# Designing an antibody Fv against a bacterial anti-sigma factor antagonist

Target, a bacterial anti-sigma factor antagonist: MSKFKIIQISQQNDVAILTLQERRIYMNKSEQLREELTHFLHRGDKKIVVDLSKVNVMNSAGLGALIALQNEVDKRKGQLIIAGLQPLMQEIFDRMRLEQLFKIEKDVPAALRALQA

Starting Fv: VH: QVQLVQSGAEVKKPGASVKVSCKASGYTFTSHRMHWVRQAPGQGLEWMGETSTYTGIPTYNEKFKGKATMTRDTSTSTAYMELSSLRSEDTAVYYCTILIFSADLYGYWGQGTLVTVSS VL: DIVMTQTPLSLSVTPGQPASISCRSSQSLLNEFGYNLLEWYLQKPGQSPKLLIYKASNRASGVPDRFSGSGSGTGFTLKISRVEAEDVGVYYCFQQLQLPATFGGGTKLEIK

In silico complex, binder last:
Amino acid sequence: MSKFKIIQISQQNDVAILTLQERRIYMNKSEQLREELTHFLHRGDKKIVVDLSKVNVMNSAGLGALIALQNEVDKRKGQLIIAGLQPLMQEIFDRMRLEQLFKIEKDVPAALRALQA
Amino acid sequence: QVQLVQSGAEVKKPGASVKVSCKASGYTFTSHRMHWVRQAPGQGLEWMGETSTYTGIPTYNEKFKGKATMTRDTSTSTAYMELSSLRSEDTAVYYCTILIFSADLYGYWGQGTLVTVSS
Amino acid sequence: DIVMTQTPLSLSVTPGQPASISCRSSQSLLNEFGYNLLEWYLQKPGQSPKLLIYKASNRASGVPDRFSGSGSGTGFTLKISRVEAEDVGVYYCFQQLQLPATFGGGTKLEIK
């Protein structure tokens, strides 16, 4: 099997789409997410959509992994968009003020349109 | 481009209500919270509350609970703030704002709506 | 509530000279991810406020590099390396780590 168990990577044009397959990201799943995102960064993609449409909840370590990804993408002068926040995830992002860090779109099609502009 | 356009100035008598609108354009309306900020004449800025444009759930500064009602309409990309039981001390400029729009690391503010309460 | 205290209340600066504005919060503004939820805004006469600095030290888009922010925890500083005529207005610090979100009382900058 591939070395990506939590994320599924797909491509549309020059945009990498990372779909998180787990409904709940906590404990060892948070640690594994960080490892997989670190490995993904070796590809060098500059336009990235993180699809969270299947994720119901994520702990602080999982959020930290996404923040680390954003920081690395920023260093490369790339773009990262979070797409598909479920209501509980939207509430978590609101409470943590993560909108100051992430560009957020309703869904993947909206994120892809935003990257084309 | 991102733009927040507020409804025009209002003159009201004590006891009346006013509903201020804030029409958003140039971005996905549900991607950012809408905040409301008040500025009384000659005074500083005061945060009144925020609304999640995605869920519609508001969070108020306790000072304005019962005075302000914040709503939104996703079909028109418009946020609203209604002020009830107006008094003279409610005379102020009211701003809607996306304090930080993360996509371009810029803040967007409406032009402000002056509400004057006088007898 | 987190109280935001700005000093000075006003300052008058000769064009080309530096300016420094302080903001102190009654509680730490550092969040659990290691960044400070401290913003600086400028309201020019007759205009809506505009974002200058977010996360204590990051310039917003389009903000000239003569503006810089620093500080952590409870103490923050906005510096203007060389004041220009268009910098006139009222500067506000702002936090939204804890609700209610709060502004500082403002610092009026004038040209001498």
């Amino acid at each position: 099997m591939s070395k990506f168990k939590i994320i599924q990577i797909s491509q549309q044009n020059d945009v990498a789409i990372l779909t998180l397959q787990e409904r709940r990201i906590y404990m060892n799943k948070s640690e594994q997410l960080r490892e997989e995102l670190t490995h993904f960064l070796h590809r060098g993609d500059k336009k990235i959509v993180v699809d969270l449409s299947k994720v119901n909840v994520m702990n602080s370590a999982g959020l930290g992994a996404l923040i680390a990804l954003q920081n690395e993408v920023d260093k490369r002068k790339g773009q990262l968009i979070i797409a598909g926040l479920q209501p509980l995830m939207q509430e978590i992002f609101d409470r943590m003020r993560l909108e100051q860090l992430f560009k957020i779109e309703k869904d993947v099609p909206a994120a892809l349109r935003a990257l084309q502009a | 481009q991102v733009q927040l356009v507020q409804s025009g100035a209002e003159v009201k008598k004590p006891g009346a209500s006013v509903k201020v609108s804030c029409k958003a354009s140039g971005y996905t309306f549900t991607s950012h919270r809408m905040h409301w900020v008040r500025q009384a004449p000659g005074q500083g800025l005061e945060w009144m509350g925020e609304t999640s444009t995605y869920t519609g759930i508001p969070t108020y500064n306790e000072k304005f609970k019962g005075k302000a009602t914040m709503t939104r309409d996703t079909s028109t990309s418009t946020a609203y703030m209604e002020l009830s039981s107006l008094r003279s001390e409610d005379t102020a400029v009211y701003y809607c704002t996306i304090l930080i729009f993360s996509a371009d690391l810029y803040g967007y503010w409406g032009q402000g709506t002056l509400v004057t309460v006088s007898s | 509530d987190i109280v935001m205290t700005q000093t000075p209340l006003s300052l008058s600066v000769t064009p080309g000279q530096p300016a420094s504005i302080s903001c102190r919060s009654s509680q730490s503004l550092l969040n659990e991810f290691g960044y400070n939820l401290l913003e600086w805004y400028l309201q020019k006469p007759g205009q809506s406020p505009k974002l200058l600095i977010y996360k204590a030290s990051n310039r917003a888009s389009g903000v000239p590099d003569r503006f810089s922010g620093s500080g952590s925890g409870t103490g923050f500083t906005l510096k203007i390396s060389r004041v220009e005529a268009e910098d006139v207005g009222v500067y506000y610090c702002f936090q939204q780590l804890q609700l209610p979100a709060t502004f500082g009382g403002g610092t009026k900058l004038e040209i001498k």

The site combines helical residues, including Ser60, Ile67, Asp94, Glu99 and Gln100, with loop residues such as Arg97 and Ile104. At the start, heavy-chain Arg33 forms salt bridges with Asp94 and Glu99, heavy-chain Glu50 pairs with Arg97, and light-chain Phe33 lies against a largely hydrophobic patch around Leu63, Ile67 and Met96.

Numbering is sequential along each chain, and residues without a chain label belong to the target. Each design is built from, and compared with, the best one so far, called the incumbent. All structures and outcomes here are computed predictions, untested by experiment.

## 1. Heavy-chain T53P

Heavy-chain Thr53, in CDR-H2, makes no lasting contact with the target. With proline there, the design ranks far higher and becomes the incumbent.

The proline rests against Glu99 and the pose shifts. Heavy-chain His32 gains a hydrogen bond to the Glu99 backbone, and heavy-chain Ser52 gains one to Asp94, while bonds to Glu105 and the Leu85 backbone disappear. Proline restricts the backbone, so it may hold the loop in a shape that suits this acidic stretch.

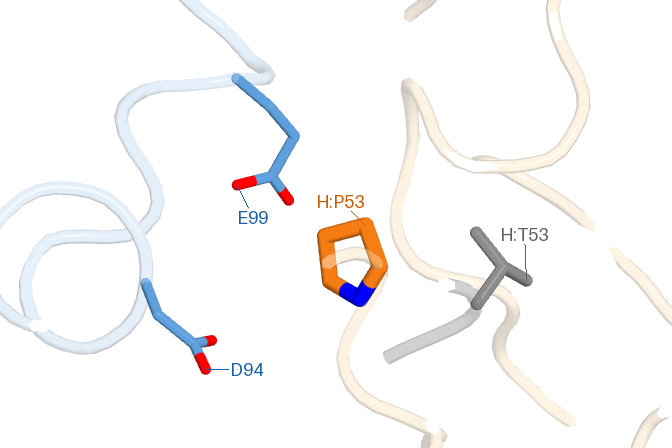
Heavy-chain T53P near Asp94 and Glu99, with the old binder laid onto the new pose, the old side chain gray, the new one orange and target residues blue. In every panel, a dashed line is a polar contact in that particular model; the discussion ignores those that don't recur across predictions.

## 2. Light-chain Y35F

In CDR-L1, light-chain Tyr35 leans on Leu101. Removing its hydroxyl leaves the ranking about the same, and the incumbent stays.

The phenylalanine touches Ile67 instead. One hydrophobic partner replaces another, which suggests that the hydroxyl contributes little.

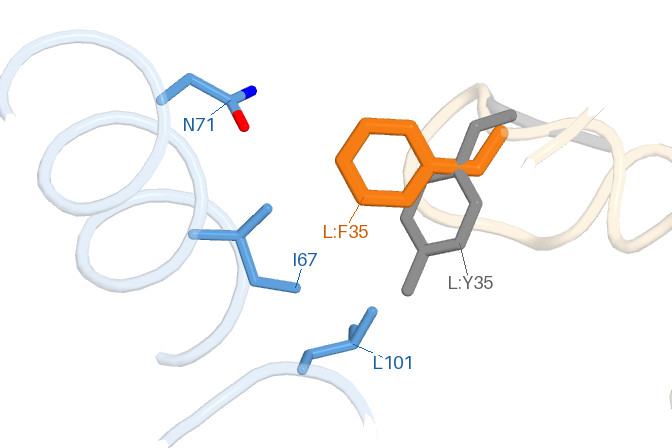
Light-chain Y35F with Ile67, Asn71 and Leu101.

## 3. Heavy-chain P53M

Methionine replaces heavy-chain Pro53, which sits against Glu99. The modelled interaction gets much weaker, and proline is kept.

Methionine finds no stable partner. The pose shifts, and the hydrogen bonds from heavy-chain His32 and Ser52 that arrived with proline are lost. This supports the idea that loop shape matters more here than a greasy side chain.

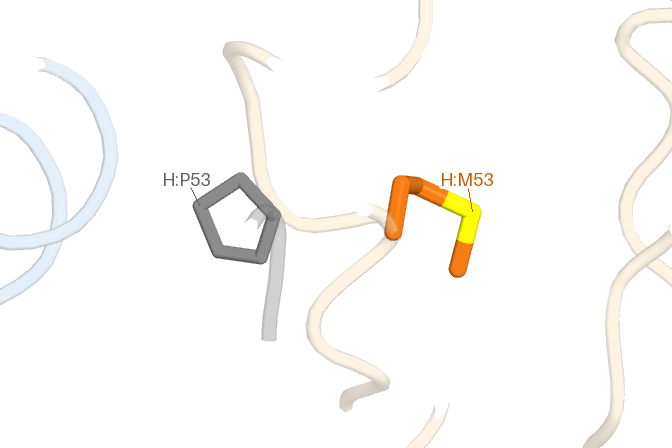
Heavy-chain P53M, with the old binder laid onto the new pose and no target residue near enough to draw.

## 4. Light-chain Y35T + L99E

Light-chain Tyr35 contacts Leu101, and light-chain Leu99, in CDR-L3, contacts Arg97. Changed together, they give a design that ranks lower and is dropped.

The glutamate forms a salt bridge with Arg97, but the threonine has no regular contact, and in the shifted pose heavy-chain His32 leaves Glu99. Losing the aromatic ring may outweigh the new charge pair, though the two edits cannot be separated.

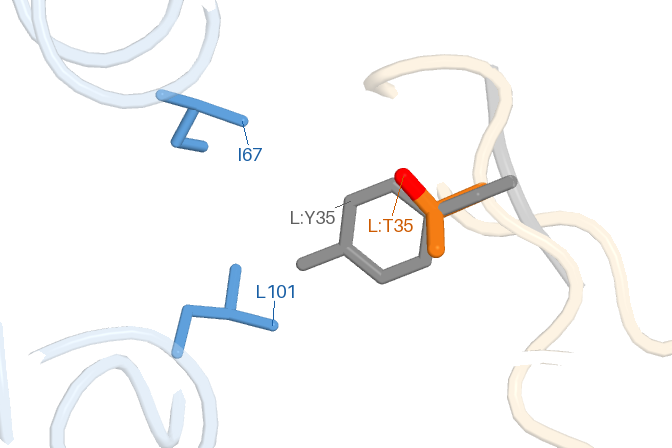
Light-chain Y35T with Ile67 and Leu101.

## 5. Heavy-chain P53K

Heavy-chain Pro53, next to Glu99, now becomes a positively charged lysine. This design ranks far below the incumbent and is discarded.

The complex cannot be placed reliably, so there are no new contacts to interpret. Like methionine, lysine is long and flexible, and its charge apparently cannot make up for the loss of proline.

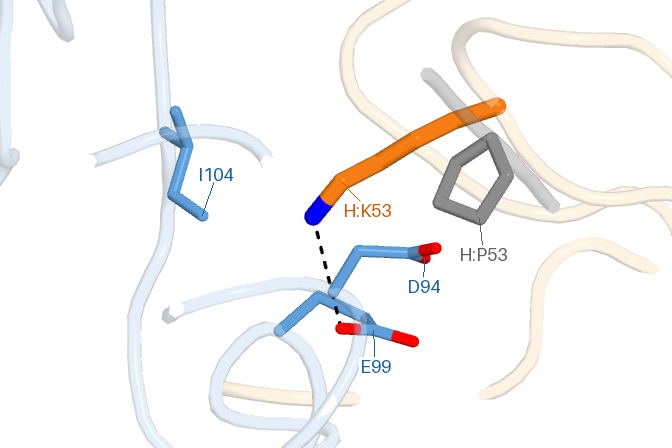
Heavy-chain P53K with Asp94, Glu99 and Ile104.

## 6. Heavy-chain Y54F

Heavy-chain Tyr54, in CDR-H2, lies against Gln90, Phe93 and Asp94. With phenylalanine the modelled interaction gets stronger, and this design takes over as incumbent.

The ring keeps those neighbors and also reaches Leu85 and Ile104, while the backbone of heavy-chain Arg33 gains a hydrogen bond to Glu99. The tyrosine hydroxyl may have been an awkward fit in this partly hydrophobic spot.

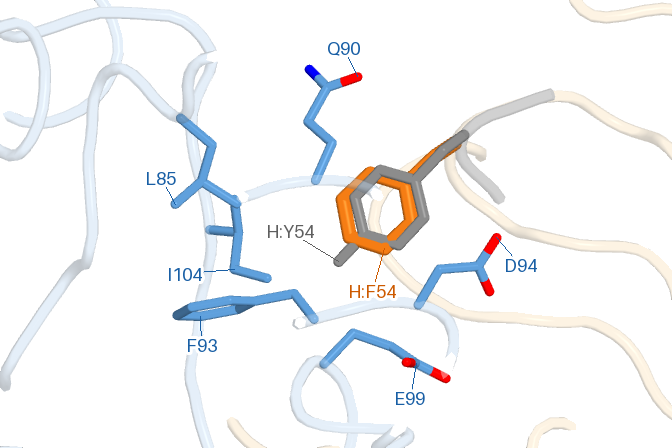
Heavy-chain Y54F with Leu85, Gln90, Phe93, Asp94, Glu99 and Ile104.

## 7. Heavy-chain S31M + F54I

Heavy-chain Ser31, in CDR-H1, only grazes Glu99 and Ile104, whereas heavy-chain Phe54 touches Leu85, Gln90, Phe93, Asp94 and Ile104. The double edit ranks far lower and is not kept.

Methionine meets Ile104, and isoleucine retains only Gln90 and Asp94. The pose moves, breaking hydrogen bonds from heavy-chain His32 and Arg33 to Glu99. Either the added bulk or the branched isoleucine could be responsible.

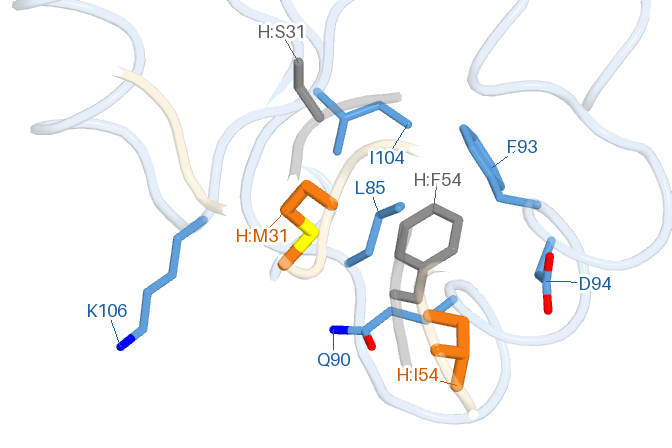
Heavy-chain S31M + F54I with Leu85, Gln90, Phe93, Asp94, Ile104 and Lys106.

## 8. Light-chain E32I

Light-chain Glu32 hydrogen-bonds to Ser60 and touches Met96. An isoleucine here ranks about level with the incumbent, which remains in place.

The Met96 contact survives and the hydrogen bond goes. That bond seems dispensable, perhaps because water can satisfy both partners about as well.

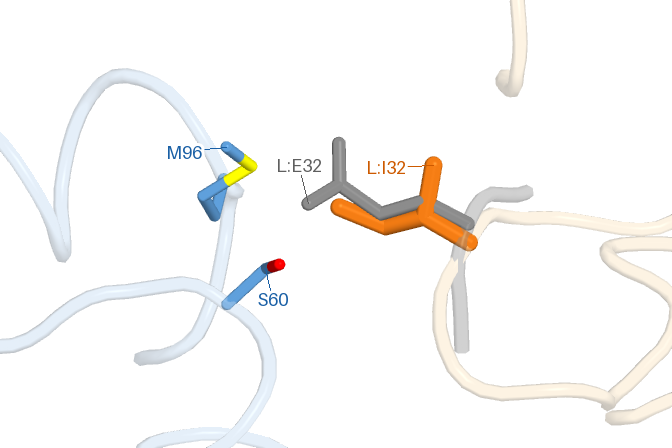
Light-chain E32I with Ser60 and Met96.

## 9. Light-chain F33R + Y35L

Light-chain Phe33 covers Ser60, Leu63, Gly64, Ile67 and Met96, while light-chain Tyr35 meets Ile67 and Leu101. Replacing both rings makes the modelled interaction weaker, so both are retained.

Arginine still touches Ile67, hydrogen-bonds to Asn71 and forms a salt bridge with Asp74. Leucine makes no lasting contact, and heavy-chain Arg33 loses its salt bridge with Asp94. The new polar contacts probably fail to repay the lost hydrophobic cover, but neither edit can be blamed alone.

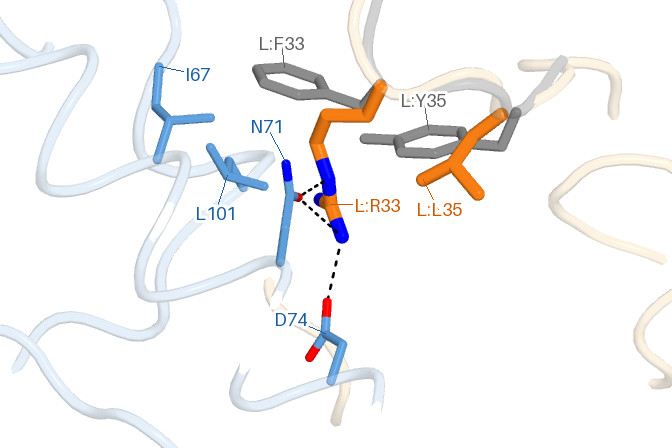
Light-chain F33R + Y35L with Ile67, Asn71, Asp74 and Leu101, the old binder laid onto the new pose.

## 10. Heavy-chain T28Y

Heavy-chain Thr28, in CDR-H1, just brushes Glu105. Tyrosine leaves the modelled interaction essentially unchanged and is not adopted.

The ring spreads over Ile104, Glu105 and Lys106, but heavy-chain Phe54 slips off Phe93 and Asp94. A gain at the rim may be offset by a loss nearer the center.

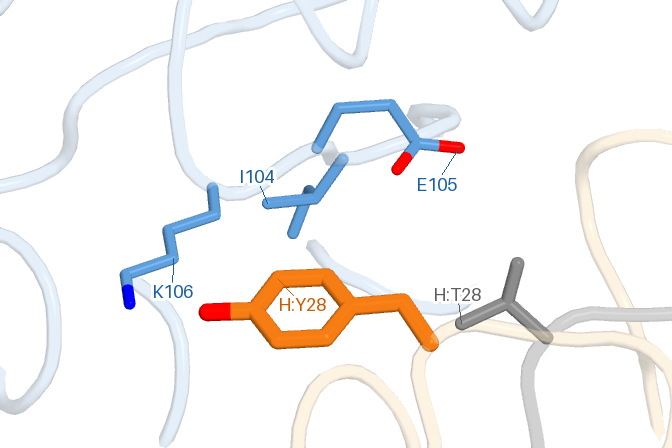
Heavy-chain T28Y with Ile104, Glu105 and Lys106.

## 11. Light-chain F33P

Proline replaces light-chain Phe33 on the patch formed by Ser60, Leu63, Gly64, Ile67 and Met96. The ranking hardly moves, and the incumbent stands.

Proline keeps those contacts except Gly64, while light-chain Glu32 loses its bond to Ser60. The patch appears to accept a compact nonpolar ring as readily as an aromatic one.

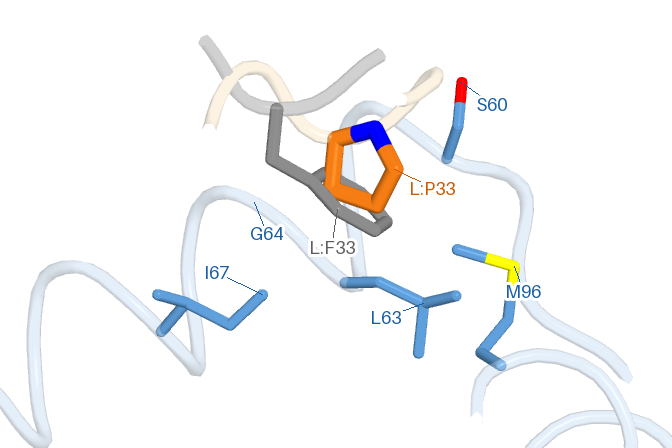
Light-chain F33P with Ser60, Leu63, Gly64, Ile67 and Met96.

## 12. Heavy-chain R33S

Heavy-chain Arg33, in CDR-H1, forms salt bridges and hydrogen bonds with Asp94 and Glu99, although it also lies against the like-charged Arg97. With serine, the design ranks far lower, so arginine stays.

Serine offers only a hydrogen bond to Glu99, and heavy-chain Ser102 loses its bond to that residue's backbone. Arginine's reach and charge, spanning both acids, seem worth much more than any relief from repulsion by Arg97.

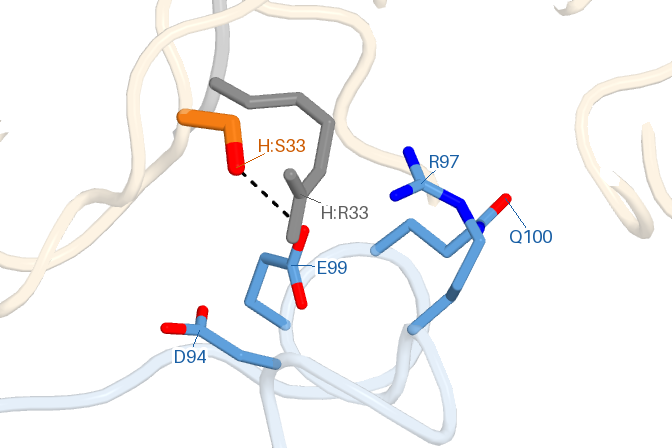
Heavy-chain R33S with Asp94, Arg97, Glu99 and Gln100.

## 13. Heavy-chain F54N

Heavy-chain Phe54, in contact with Leu85, Gln90, Phe93, Asp94 and Ile104, becomes a small polar asparagine. The two designs rank about equally, and phenylalanine is carried forward.

Asparagine touches only Asp94, so the contacts do not explain the tie. The result suggests that design 6 owed more to removing the tyrosine hydroxyl than to wider hydrophobic contact.

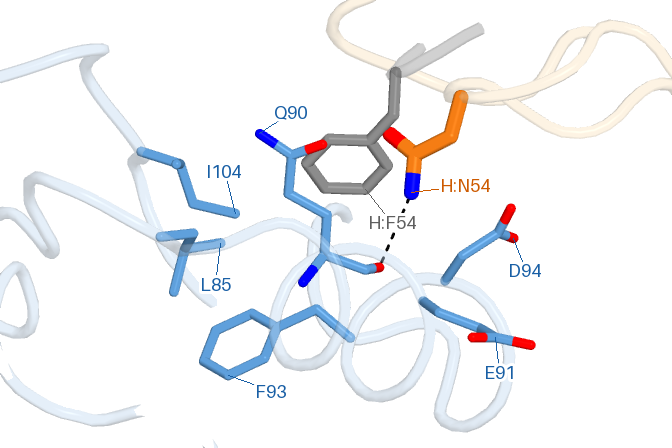
Heavy-chain F54N with Leu85, Gln90, Glu91, Phe93, Asp94 and Ile104.

## 14. Heavy-chain S52N + F54Y

Heavy-chain Ser52 hydrogen-bonds to Asp94, and heavy-chain Phe54 occupies the neighboring surface around Phe93. This pair of edits ranks far lower and is set aside.

No dependable binding arrangement emerges. Tyrosine already ranked below phenylalanine in design 6, but by less and with a defined interface. Asparagine therefore probably adds to the damage, perhaps by crowding Asp94.

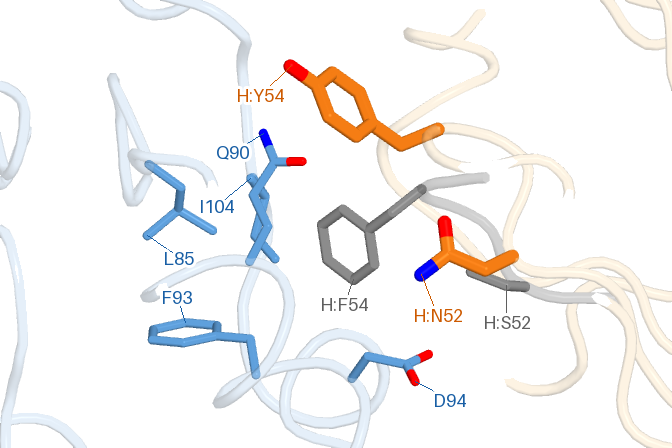
Heavy-chain S52N + F54Y with Leu85, Gln90, Phe93, Asp94 and Ile104.

## 15. Heavy-chain H32Y + L105F

Heavy-chain His32 touches Glu99 and hydrogen-bonds to its backbone, while heavy-chain Leu105, in CDR-H3, only skims Asp74. With both edits the design ranks higher and becomes the new incumbent.

Tyrosine makes only faint contact with Glu99 and Lys103, whereas phenylalanine settles against Leu101. That hydrophobic pairing is a plausible source of the gain, but neither edit is tested alone. The histidine's hydrogen bond is evidently not essential.

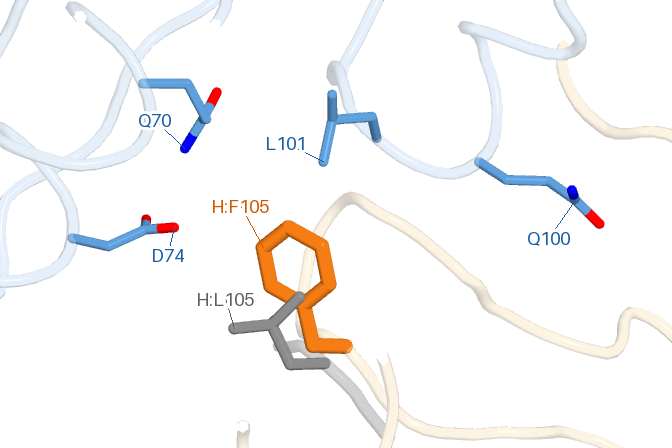
Heavy-chain L105F with Gln70, Asp74, Gln100 and Leu101.

## 16. Heavy-chain F101P + light-chain L30V

Neither heavy-chain Phe101, in CDR-H3, nor light-chain Leu30, in CDR-L1, has a consistent target contact. When both change, the modelled interaction gets much weaker, and the incumbent holds.

Proline just grazes Gln100, and valine stays clear of the target. Elsewhere, heavy-chain His35 and Ser102 lose contact with Gln100, and the latter also loses its bond to the Glu99 backbone. The effect is probably indirect: proline may distort CDR-H3, though the valine could also contribute.

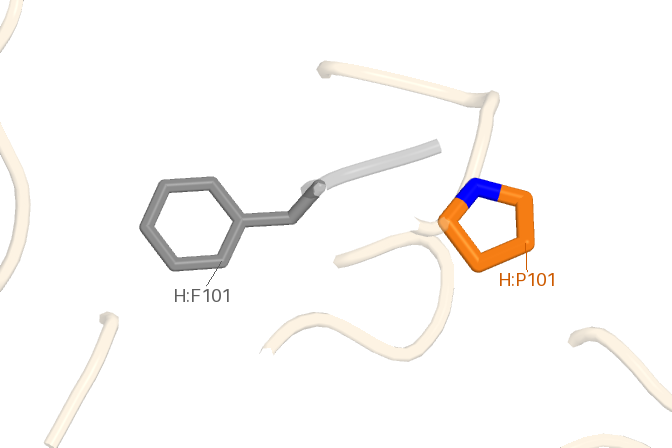
Heavy-chain F101P, with no target residue near enough to draw.

## 17. Heavy-chain T28Y + S31G

Heavy-chain Thr28 now has no regular partner, and heavy-chain Ser31 lightly touches Glu99 and Ile104. The design ranks about the same as the incumbent and does not replace it.

Tyrosine again covers Ile104, Glu105 and Lys106, and glycine keeps the faint contacts of serine. Heavy-chain Tyr32 gains a hydrogen bond to the Ile104 backbone, but bonds from heavy-chain His35 to Gln100 and heavy-chain Ser52 to Asp94 are lost. Gains and losses again seem to cancel.

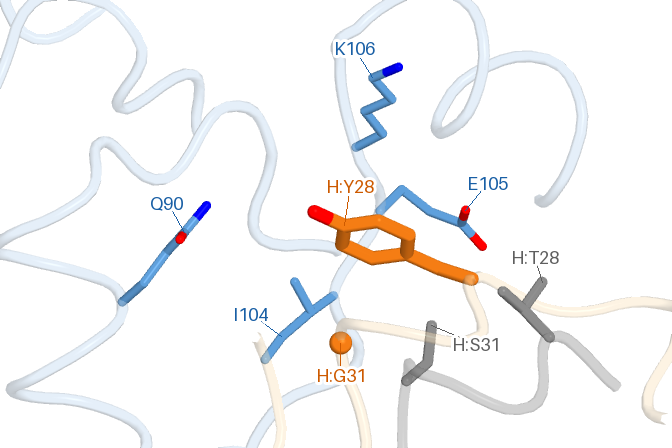
Heavy-chain T28Y + S31G with Gln90, Ile104, Glu105 and Lys106.

## What this target wants from a binder

The best overall is design 15, carrying heavy-chain H32Y + T53P + Y54F + L105F. It ranks far higher than the start, and its interface is predicted with confidence.

Final Fv: VH: QVQLVQSGAEVKKPGASVKVSCKASGYTFTSYRMHWVRQAPGQGLEWMGETSPFTGIPTYNEKFKGKATMTRDTSTSTAYMELSSLRSEDTAVYYCTILIFSADFYGYWGQGTLVTVSS VL: DIVMTQTPLSLSVTPGQPASISCRSSQSLLNEFGYNLLEWYLQKPGQSPKLLIYKASNRASGVPDRFSGSGSGTGFTLKISRVEAEDVGVYYCFQQLQLPATFGGGTKLEIK

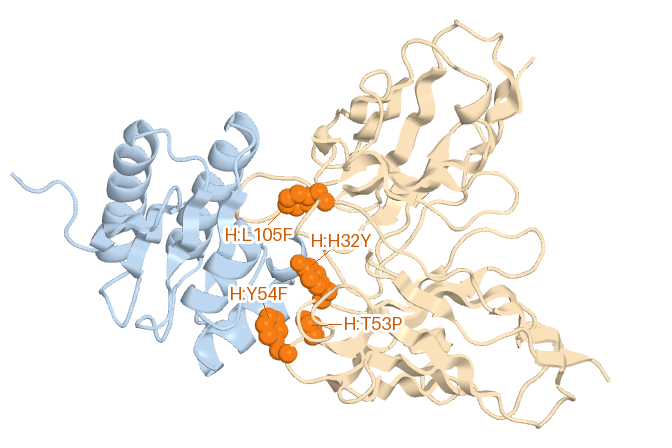
The whole final complex, with the target pale blue, the binder pale orange and side chains that differ from the start as orange spheres.

Around Asp94 and Glu99, the predictions favor the long, positive heavy-chain Arg33, the rigid heavy-chain Pro53 and, less certainly, the small hydrogen-bonding heavy-chain Ser52. At heavy-chain position 54, phenylalanine ranks above tyrosine, and asparagine does about as well as phenylalanine. Heavy-chain Tyr32 and Phe105 are favored as a pair.

Heavy-chain Glu50 and light-chain Gln96 supply polar partners for Arg97, and heavy-chain Ser102 hydrogen-bonds to the backbone of Glu99, Phe102 and Lys103, although no edit tests these positions. For the surface around Leu63, Ile67, Met96 and Leu101, the predictions favor rings: phenylalanine or proline at light-chain position 33, and tyrosine or phenylalanine at light-chain position 35.

They argue against replacing heavy-chain Arg33 with serine, putting long flexible side chains at heavy-chain position 53, or giving up light-chain rings in exchange for new salt bridges. Extra contact along Ile104 to Lys106 brings no predicted gain, and even residues that make no direct contact should be changed with care, since they may shape the loops that do.